Target, a putative pterin-4-alpha-carbinolamine dehydratase from Flavobacteriaceae: MTLLTQDAIEKKLLRFPDWEYYENAIHVEFEFDNFKDCFSAMSRIAFECEAQNHHPNWTNVYNILTISLSTHSANGVTEKDFKLAEAIETIVEVQE

Starting binder, a 125-residue nanobody (VHH): QVQLQESGGGLVQAGGSLRLSCAASGGTVSKYNMGWFRQAPGKEREFVAASRSRRGSTYYADSVRGRFTISRDNAKNTVYLEMNSLKPEDTAVYYCAAQRAVRRNVYNPGTYRFWGQGTQVTVSS

Computed backbone of the complex, before any changes:
């Protein structure tokens, strides 16, 4: 269990400018061109989630993807959440 | 990868007008959210204006709202910043920038991947 402090989280978020910390999780929202592009990104993210054995709480409405990352077993944000966030950013950044 | 080149800066009297151009190569501006930022000596780079690719929504800093207009010409692969009623406080280096359209926050320079080299705007009193 490696729960991060708020100060540590805010420092790490400097490298993730679209992400915010609130409600005991880190959050981001992406807007794709259409549903197919959003779902394609979700599919690629899902494979990474399985590889890392770490899964988001996320919602998709049409072309909008909202992602919340936390570590349930630690009751907060851990390094696992940032490792997955980094992979998510790589996937979204290169898709197009 | 897109490359951006600003032009149209110069010296202008207060109350005057100027149009900045941002020509893109290596990519199409229609696929990016485009922004204008400015930096005065000794100050942090600040948001001026942005245009989203998808719905054409435009955004402006409070200090320029009503005076500046961002627009696009997709045929010329170019973005413009029309600046009217210029004030000495508008003196700065103006930068054109692009971010992936998937980004929802247009205000944060940290989410813009591609930047021009800047063009100087000087407003004399």
């Amino acid at each position: 269990m490696t729960l991060l402090t708020q100060d540590a989280i805010e420092k790490k978020l400097l490298r993730f400018p679209d992400w915010e910390y609130y409600e005991n999780a880190i959050h981001v929202e992406f807007e794709f061109d259409n549903f197919k592009d959003c779902f394609s990104a979700m599919s690629r993210i899902a494979f990474e989630c399985e590889a890392q054995n770490h899964h988001p709480n996320w919602t998709n409405v049409y072309n909008i993807l909202t992602i919340s990352l936390s570590t349930h077993s630690a009751n907060g944000v851990t390094e696992k959440d940032f490792k997955l966030a980094e992979a998510i950013e790589t996937i979204v950044e290169v898709q197009e | 990868q897109v490359q951006l080149q600003e032009s149209g800066g110069g010296l202008v009297q207060a109350g005057g007008s100027l149009r900045l151009s941002c020509a893109a190569s290596g990519g199409t501006v229609s696929k990016y959210n485009m922004g204008w930022f400015r930096q005065a000596p000794g100050k942090e780079r600040e948001f001026v204006a942005a245009s989203r690719s998808r719905r054409g929504s435009t955004y402006y800093a409070d200090s320029v709202r009503g005076r500046f207009t961002i627009s696009r010409d997709n045929a010329k692969n170019t973005v413009y910043l029309e600046m009217n009623s210029l004030k000495p406080e508008d003196t700065a280096v103006y930068y054109c920038a692009a971010q992936r359209a998937v980004r929802r926050n247009v205000y944060n320079p940290g989410t813009y991947r591609f930047w021009g080299q800047g063009t100087q705007v000087t407003v004399s009193s």

The site on the target was strongly acidic. It took in a strand carrying Glu29, Phe30 and Glu31, the adjoining loop residues Phe32 and Asp33, another loop with Pro17 and Asp18, and a helix bearing Glu89, Val92 and Glu93. The nanobody met it with arginine-rich CDR2 and CDR3 loops. Residues are numbered sequentially along each chain, not by an antibody scheme.

All structures and binding changes here are computational predictions, not experimental observations. Each trial mutated the parent, meaning the best design up to that point.

Trial 1, R54P+R103Q, gave a large predicted loss against the starting design. The binder's Arg54, in CDR2, had formed a salt bridge with target Asp33 and hydrogen bonds to the nearby backbone, while Arg103, in CDR3, had paired with target Asp18, Glu89 and Glu93. Neither replacement carries a charge, and proline also restricts the loop. The variant had no reliable modelled placement, and the damage could not be divided between the mutations.

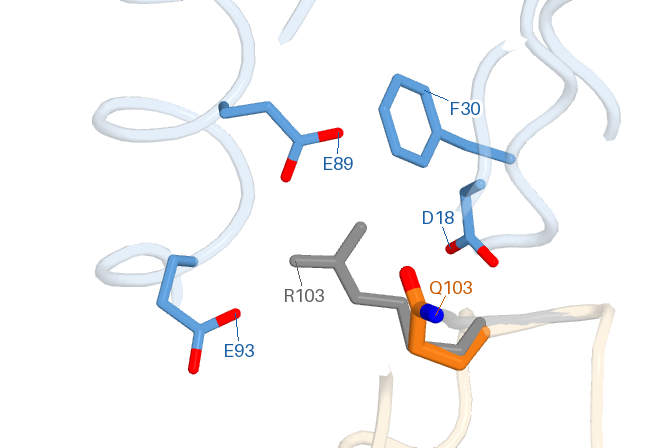
R103Q laid onto the parent's pose near target Asp18, Phe30, Glu89 and Glu93, with the old side chain gray, the new one orange and target residues blue. Dashes in these pictures mark polar contacts in a single prediction; the text goes by what most predictions agree on, which may be fewer bonds.

In trial 2, R113Y made predicted affinity much lower. Arg113, late in the binder's CDR3, had rested against target Glu93 and formed a salt bridge with it, whereas tyrosine kept no consistent contact. This suggests that a long, positive side chain suited the acidic helix far better than a neutral ring.

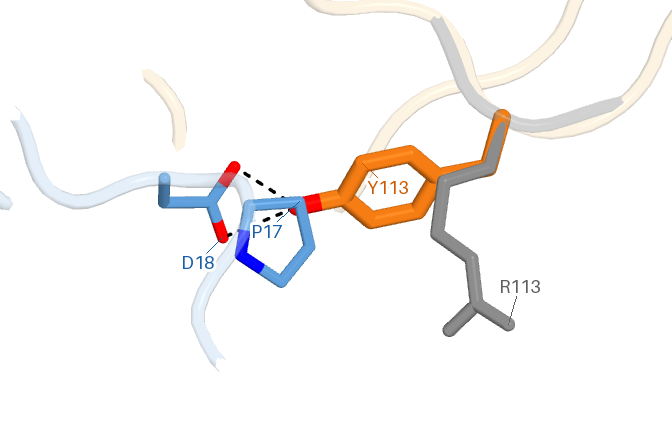
R113Y, with the old binder laid onto the new pose, and target Pro17 and Asp18.

Trial 3 tested R100N and produced a predicted gain. In CDR3, Arg100 had paired with target Glu96, packed against Glu93 and Glu96, and hydrogen-bonded to the backbone of Glu93 and Gln95. Asparagine instead hydrogen-bonded to the backbone of target Val92 and Glu93. A short amide fitted to the end of the helix may have been worth more than a flexible salt bridge at the chain's tip. R100N was carried forward.

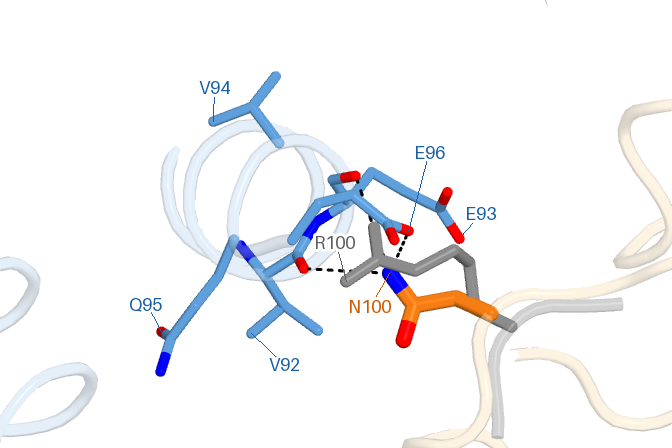
R100N beside the target stretch from Val92 to Glu96.

With G110P+R113Q, trial 4 returned a predicted loss. The binder's Pro110 packed against target Pro17, which glycine had only grazed, while Gln113 replaced the salt bridge to target Glu93 with a hydrogen bond. Losing that charge is a plausible cause, consistent with trial 2, although proline could also have strained CDR3.

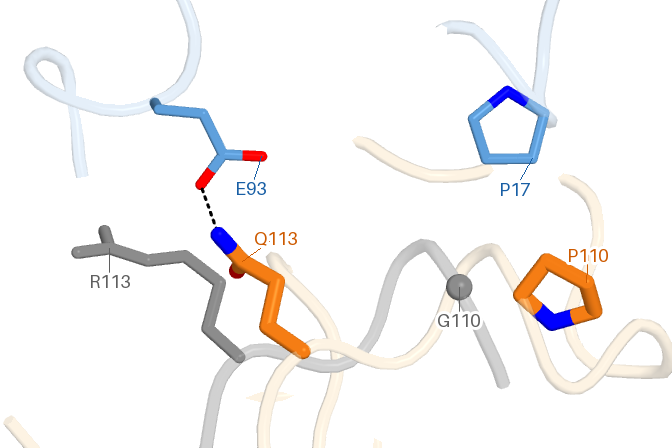
G110P+R113Q with target Pro17 and Glu93.

Trial 5 combined R52I+R103Y, and predicted affinity was far lower. The binder gave up the salt bridge from Arg52, in CDR2, to target Glu31, along with those from Arg103 to target Asp18, Glu89 and Glu93. Neither isoleucine nor tyrosine can balance a carboxylate's charge. No trustworthy pose emerged, so their new contacts were unknown.

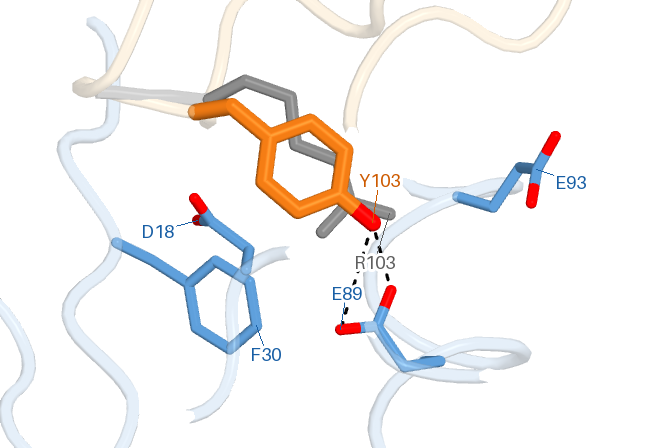
R103Y near target Asp18, Phe30, Glu89 and Glu93.

R104N, in trial 6, brought a large predicted loss. The binder's Arg104, in CDR3, had lain along the target strand from Glu29 to Glu31, forming salt bridges with both glutamates. Asparagine managed only a hydrogen bond to Glu29, and a salt bridge gained between binder Arg55 and target Glu31 did not compensate. Both the reach and the charge of arginine probably mattered here.

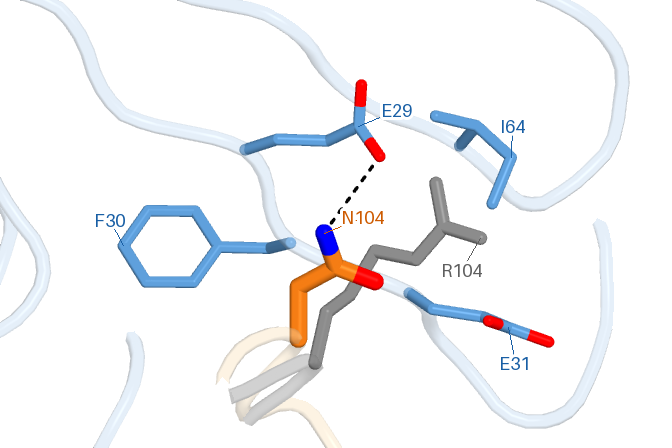
R104N with target Glu29, Phe30, Glu31 and Ile64.

For trial 7, R54I+T111L, predicted affinity was higher. In this parent, binder Arg54 paired with target Glu31 and both packed on Asp33 and hydrogen-bonded to its backbone. Isoleucine traded the polar bonds for packing against Glu31, Phe32 and Asp33. In CDR3, Leu111 covered target Pro17 and Asp18, as threonine had. Even acidic residues offer carbon surfaces to pack against, so better nonpolar contact may explain the result, though neither mutation was tested alone. Both entered the parent.

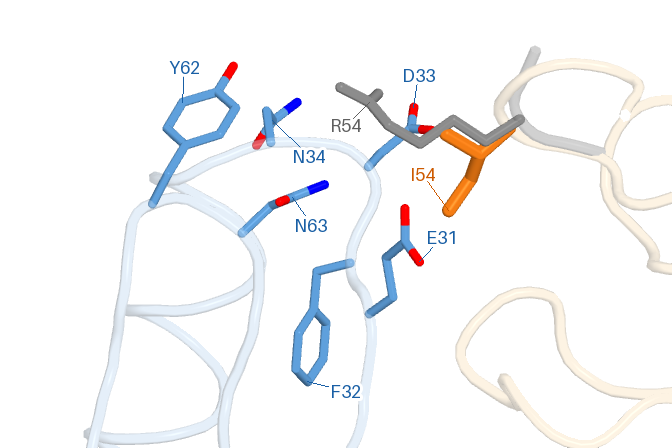
R54I beside target Glu31 to Asn34, Tyr62 and Asn63.

Trial 8, A101P, left predicted affinity essentially unchanged. Alanine and proline at this CDR3 position each only brushed target Glu31. The loop apparently tolerated the stiffer residue without profiting from it, and Ala101 stayed.

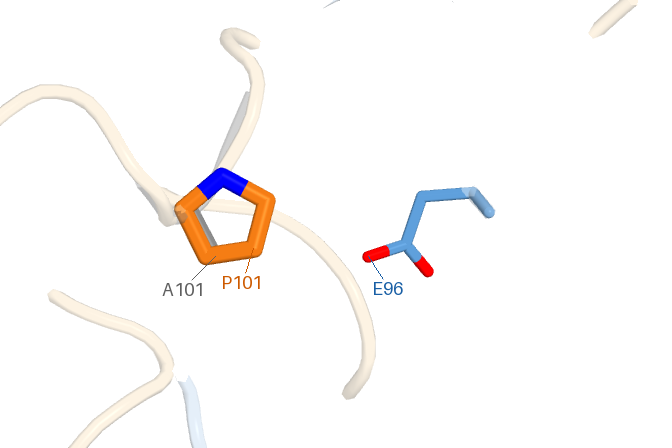
A101P with target Glu96.

The pair in trial 9, R55Q+N105E, led to a predicted loss. Binder position 55, in CDR2, had no persistent target contact in either the parent or the variant, and Glu105, in CDR3, lost asparagine's faint touch on target Asp18. Those contacts explain little. A new negative charge near Asp18 may have been unfavorable, but that remains a guess.

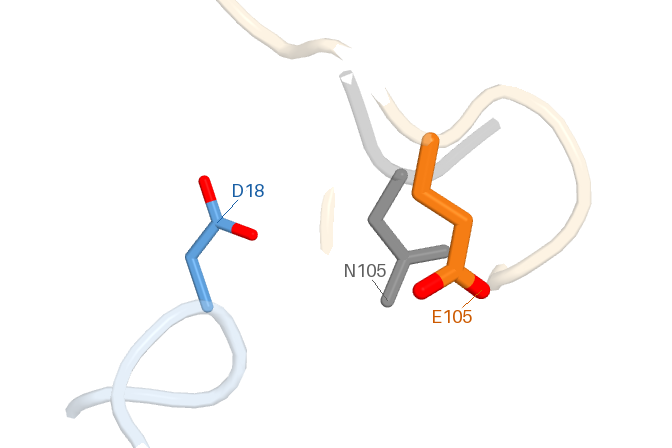
N105E with target Asp18.

Trial 10 introduced Y32H+R103G, at a large predicted loss. The binder's Tyr32, in CDR1, had scarcely reached target Gln95, whereas Arg103 had packed on target Asp18 and bridged it, Glu89 and Glu93. The variant could not be placed with confidence. Stripping the arginine side chain away is the likelier cause, although a contribution from His32 was not excluded.

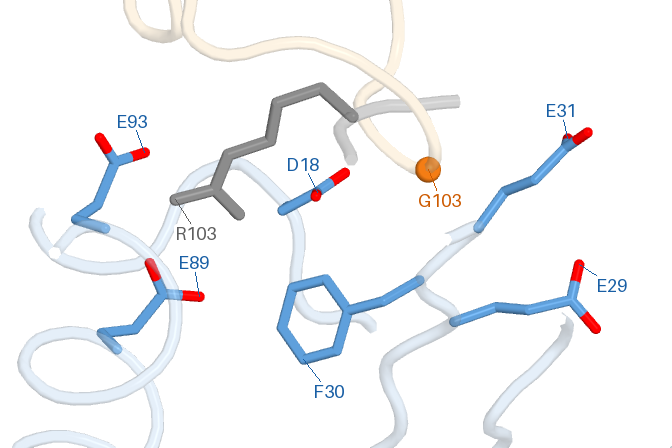
R103G laid onto the parent's pose among target Asp18, Glu29 to Glu31, Glu89 and Glu93.

In trial 11, R55D+G110L yielded a predicted gain. The binder's Leu110 packed on target Pro17, which glycine had hardly reached, while Asp55, like the arginine before it, made no lasting contact. Leucine against a nonpolar proline ring is the visible explanation, but an indirect effect of Asp55 was also possible. Both mutations were kept.

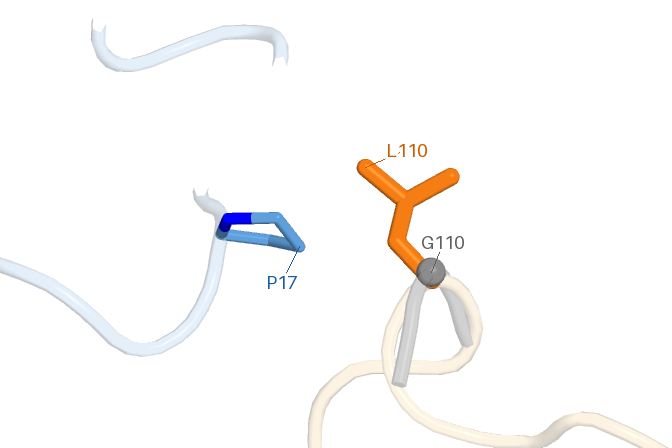
G110L with target Pro17.

Predicted affinity was lower with R52Y, the mutation in trial 12. Tyrosine hydrogen-bonded to target Glu31 and packed against it, but the salt bridge was gone, and nearby binder Ile54 lost its packing on target Asp33. The neutral ring seemed a poor substitute for the charge and may also have shifted CDR2.

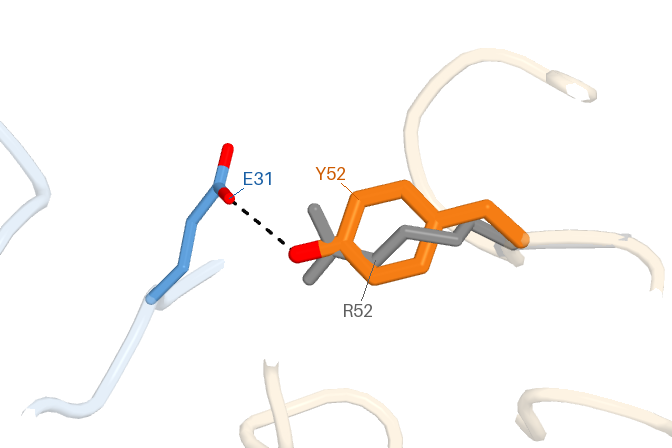
R52Y with target Glu31.

Trial 13 tried L110W, with no appreciable change in predicted affinity. Tryptophan packed on target Pro17 just as the binder's leucine had. That small patch apparently offered nothing more to a larger side chain, so the parent kept Leu110.

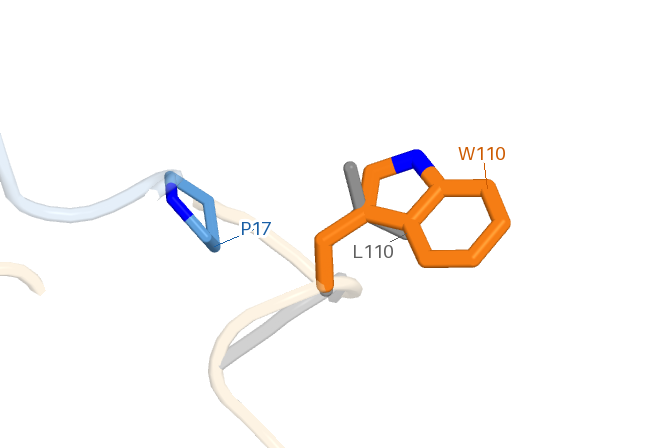
L110W with target Pro17.

R52K+R103E, in trial 14, resulted in a large predicted loss. Lysine preserved the positive charge with which binder Arg52 had engaged target Glu31, but Glu103 reversed the charge that had sat among target Asp18, Glu89 and Glu93. Repulsion there would account for the lack of a credible pose. The trial could not show whether lysine alone would serve at position 52.

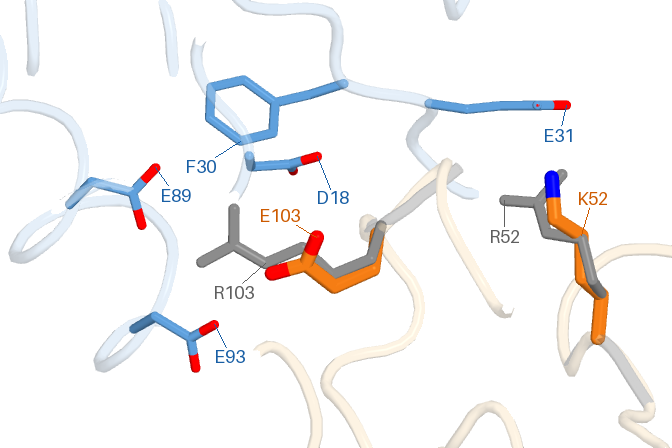
R52K+R103E laid onto the parent's pose near target Asp18, Phe30, Glu31, Glu89 and Glu93.

Trial 15 made V102D+N108L in CDR3, and predicted affinity came out much lower. The binder's Val102 had nestled against target Phe30, Glu31, Phe32 and Val92, with its backbone hydrogen-bonded to that of Glu31. Asn108 had merely skimmed target Pro17. No dependable complex was modelled, most plausibly because aspartate brought a charge into a largely nonpolar pocket, though Leu108 was not tested separately.

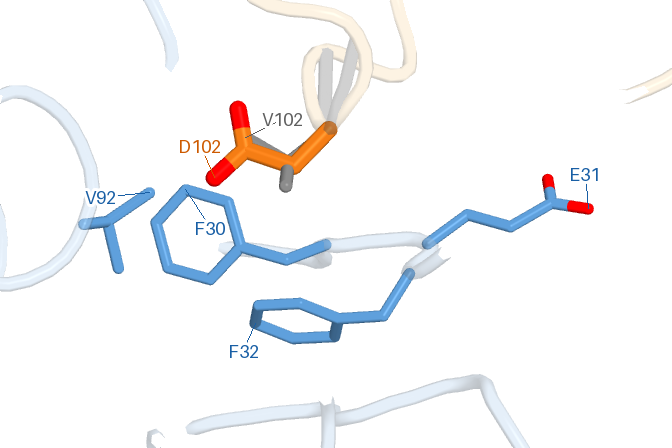
V102D laid onto the parent's pose against target Phe30, Glu31, Phe32 and Val92.

With I54V+L111I, trial 16 held predicted affinity about level. The binder's shorter Val54 only lightly touched target Glu31, Phe32, Asp33 and Asn63, where isoleucine had packed on Glu31 and Asp33. Ile111 retained leucine's contacts with target Pro17 and Asp18. Tight packing at position 54 thus appeared dispensable, and the parent was retained.

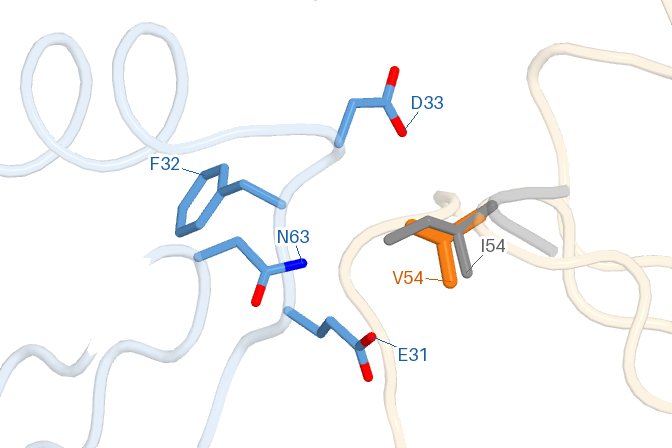
I54V with target Glu31, Phe32, Asp33 and Asn63.

Trial 17, N100S+R104T, showed a predicted loss. The binder's Ser100 lacked the hydrogen bond that asparagine made to the backbone of target Val92. Thr104 only grazed the target strand from Glu29 to Glu31, forfeiting arginine's packing and salt bridges. Both replacements were probably too short for their partners, but their separate costs were unknown.

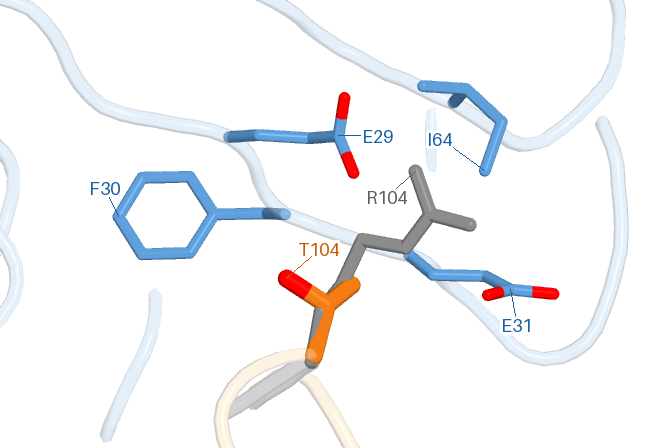
R104T with target Glu29, Phe30, Glu31 and Ile64.

In trial 18, N100L made predicted affinity lower. Leucine packed on target Glu93 and Glu96, but its side chain could not hydrogen-bond to the Val92 backbone, and binder Arg103 lost its salt bridge to Glu93. Since leucine and asparagine are similar in size, the position seemed to favor the amide's chemistry, perhaps partly because it left Arg103 well placed.

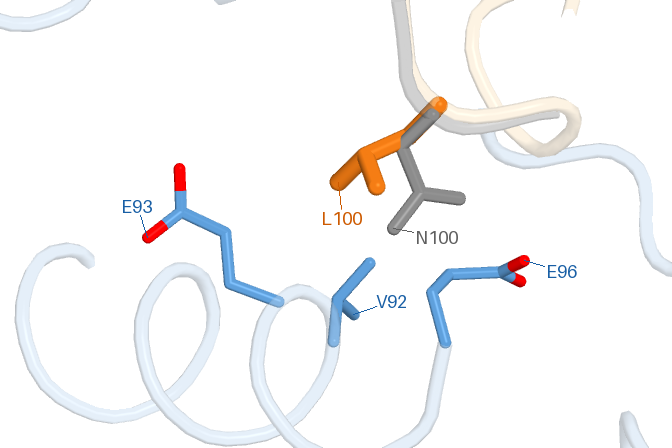
N100L with target Val92, Glu93 and Glu96.

Trial 19 tested L111I alone, and predicted affinity stayed about the same. Both binder side chains packed on target Pro17 and Asp18, suggesting, as in trial 16, that their exact branching mattered little. Leu111 remained.

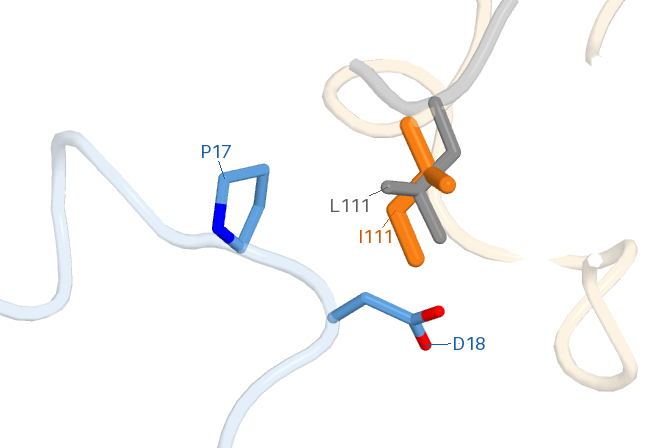
L111I with target Pro17 and Asp18.

The best design overall was the one from trial 11, carrying R54I+R55D+R100N+G110L+T111L. Its interface was modelled with confidence, and its predicted affinity was much higher than that of the starting nanobody.

Final sequence: QVQLQESGGGLVQAGGSLRLSCAASGGTVSKYNMGWFRQAPGKEREFVAASRSIDGSTYYADSVRGRFTISRDNAKNTVYLEMNSLKPEDTAVYYCAAQNAVRRNVYNPLLYRFWGQGTQVTVSS

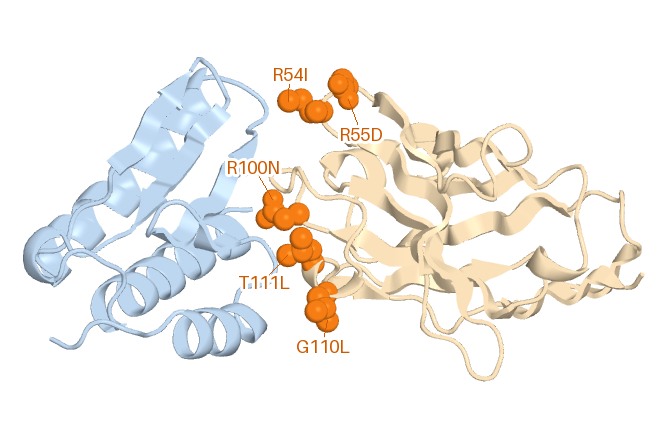
The whole final complex, with the target pale blue, the binder pale orange and the side chains that differ from the start as orange spheres.

For this target, the predictions favor a binder with arginines at particular acidic spots: Arg104 along target Glu29 and Glu31, Arg113 at Glu93, Arg52 at Glu31, and Arg103 among Asp18, Glu89 and Glu93. Single mutations supported the first three. Arg103 was only changed in pairs, but every such pair gave a large predicted loss. Alongside these charges, the models favor a compact hydrophobic residue such as Val102 against target Phe30, Phe32 and Val92, and the amide of Asn100 at the Val92 backbone.

Around the rim, the predictions favor nonpolar side chains and are more forgiving about shape: leucine or tryptophan at binder position 110 over target Pro17, leucine or isoleucine at 111 over Pro17 and Asp18, and isoleucine or valine at 54 near Glu31 and Asp33. They argue against neutralizing or reversing the anchoring arginines, putting leucine at 100 and, less certainly, placing an acid at 102. Positive charge was not needed everywhere, since the best design had shed the arginines at 54, 55 and 100.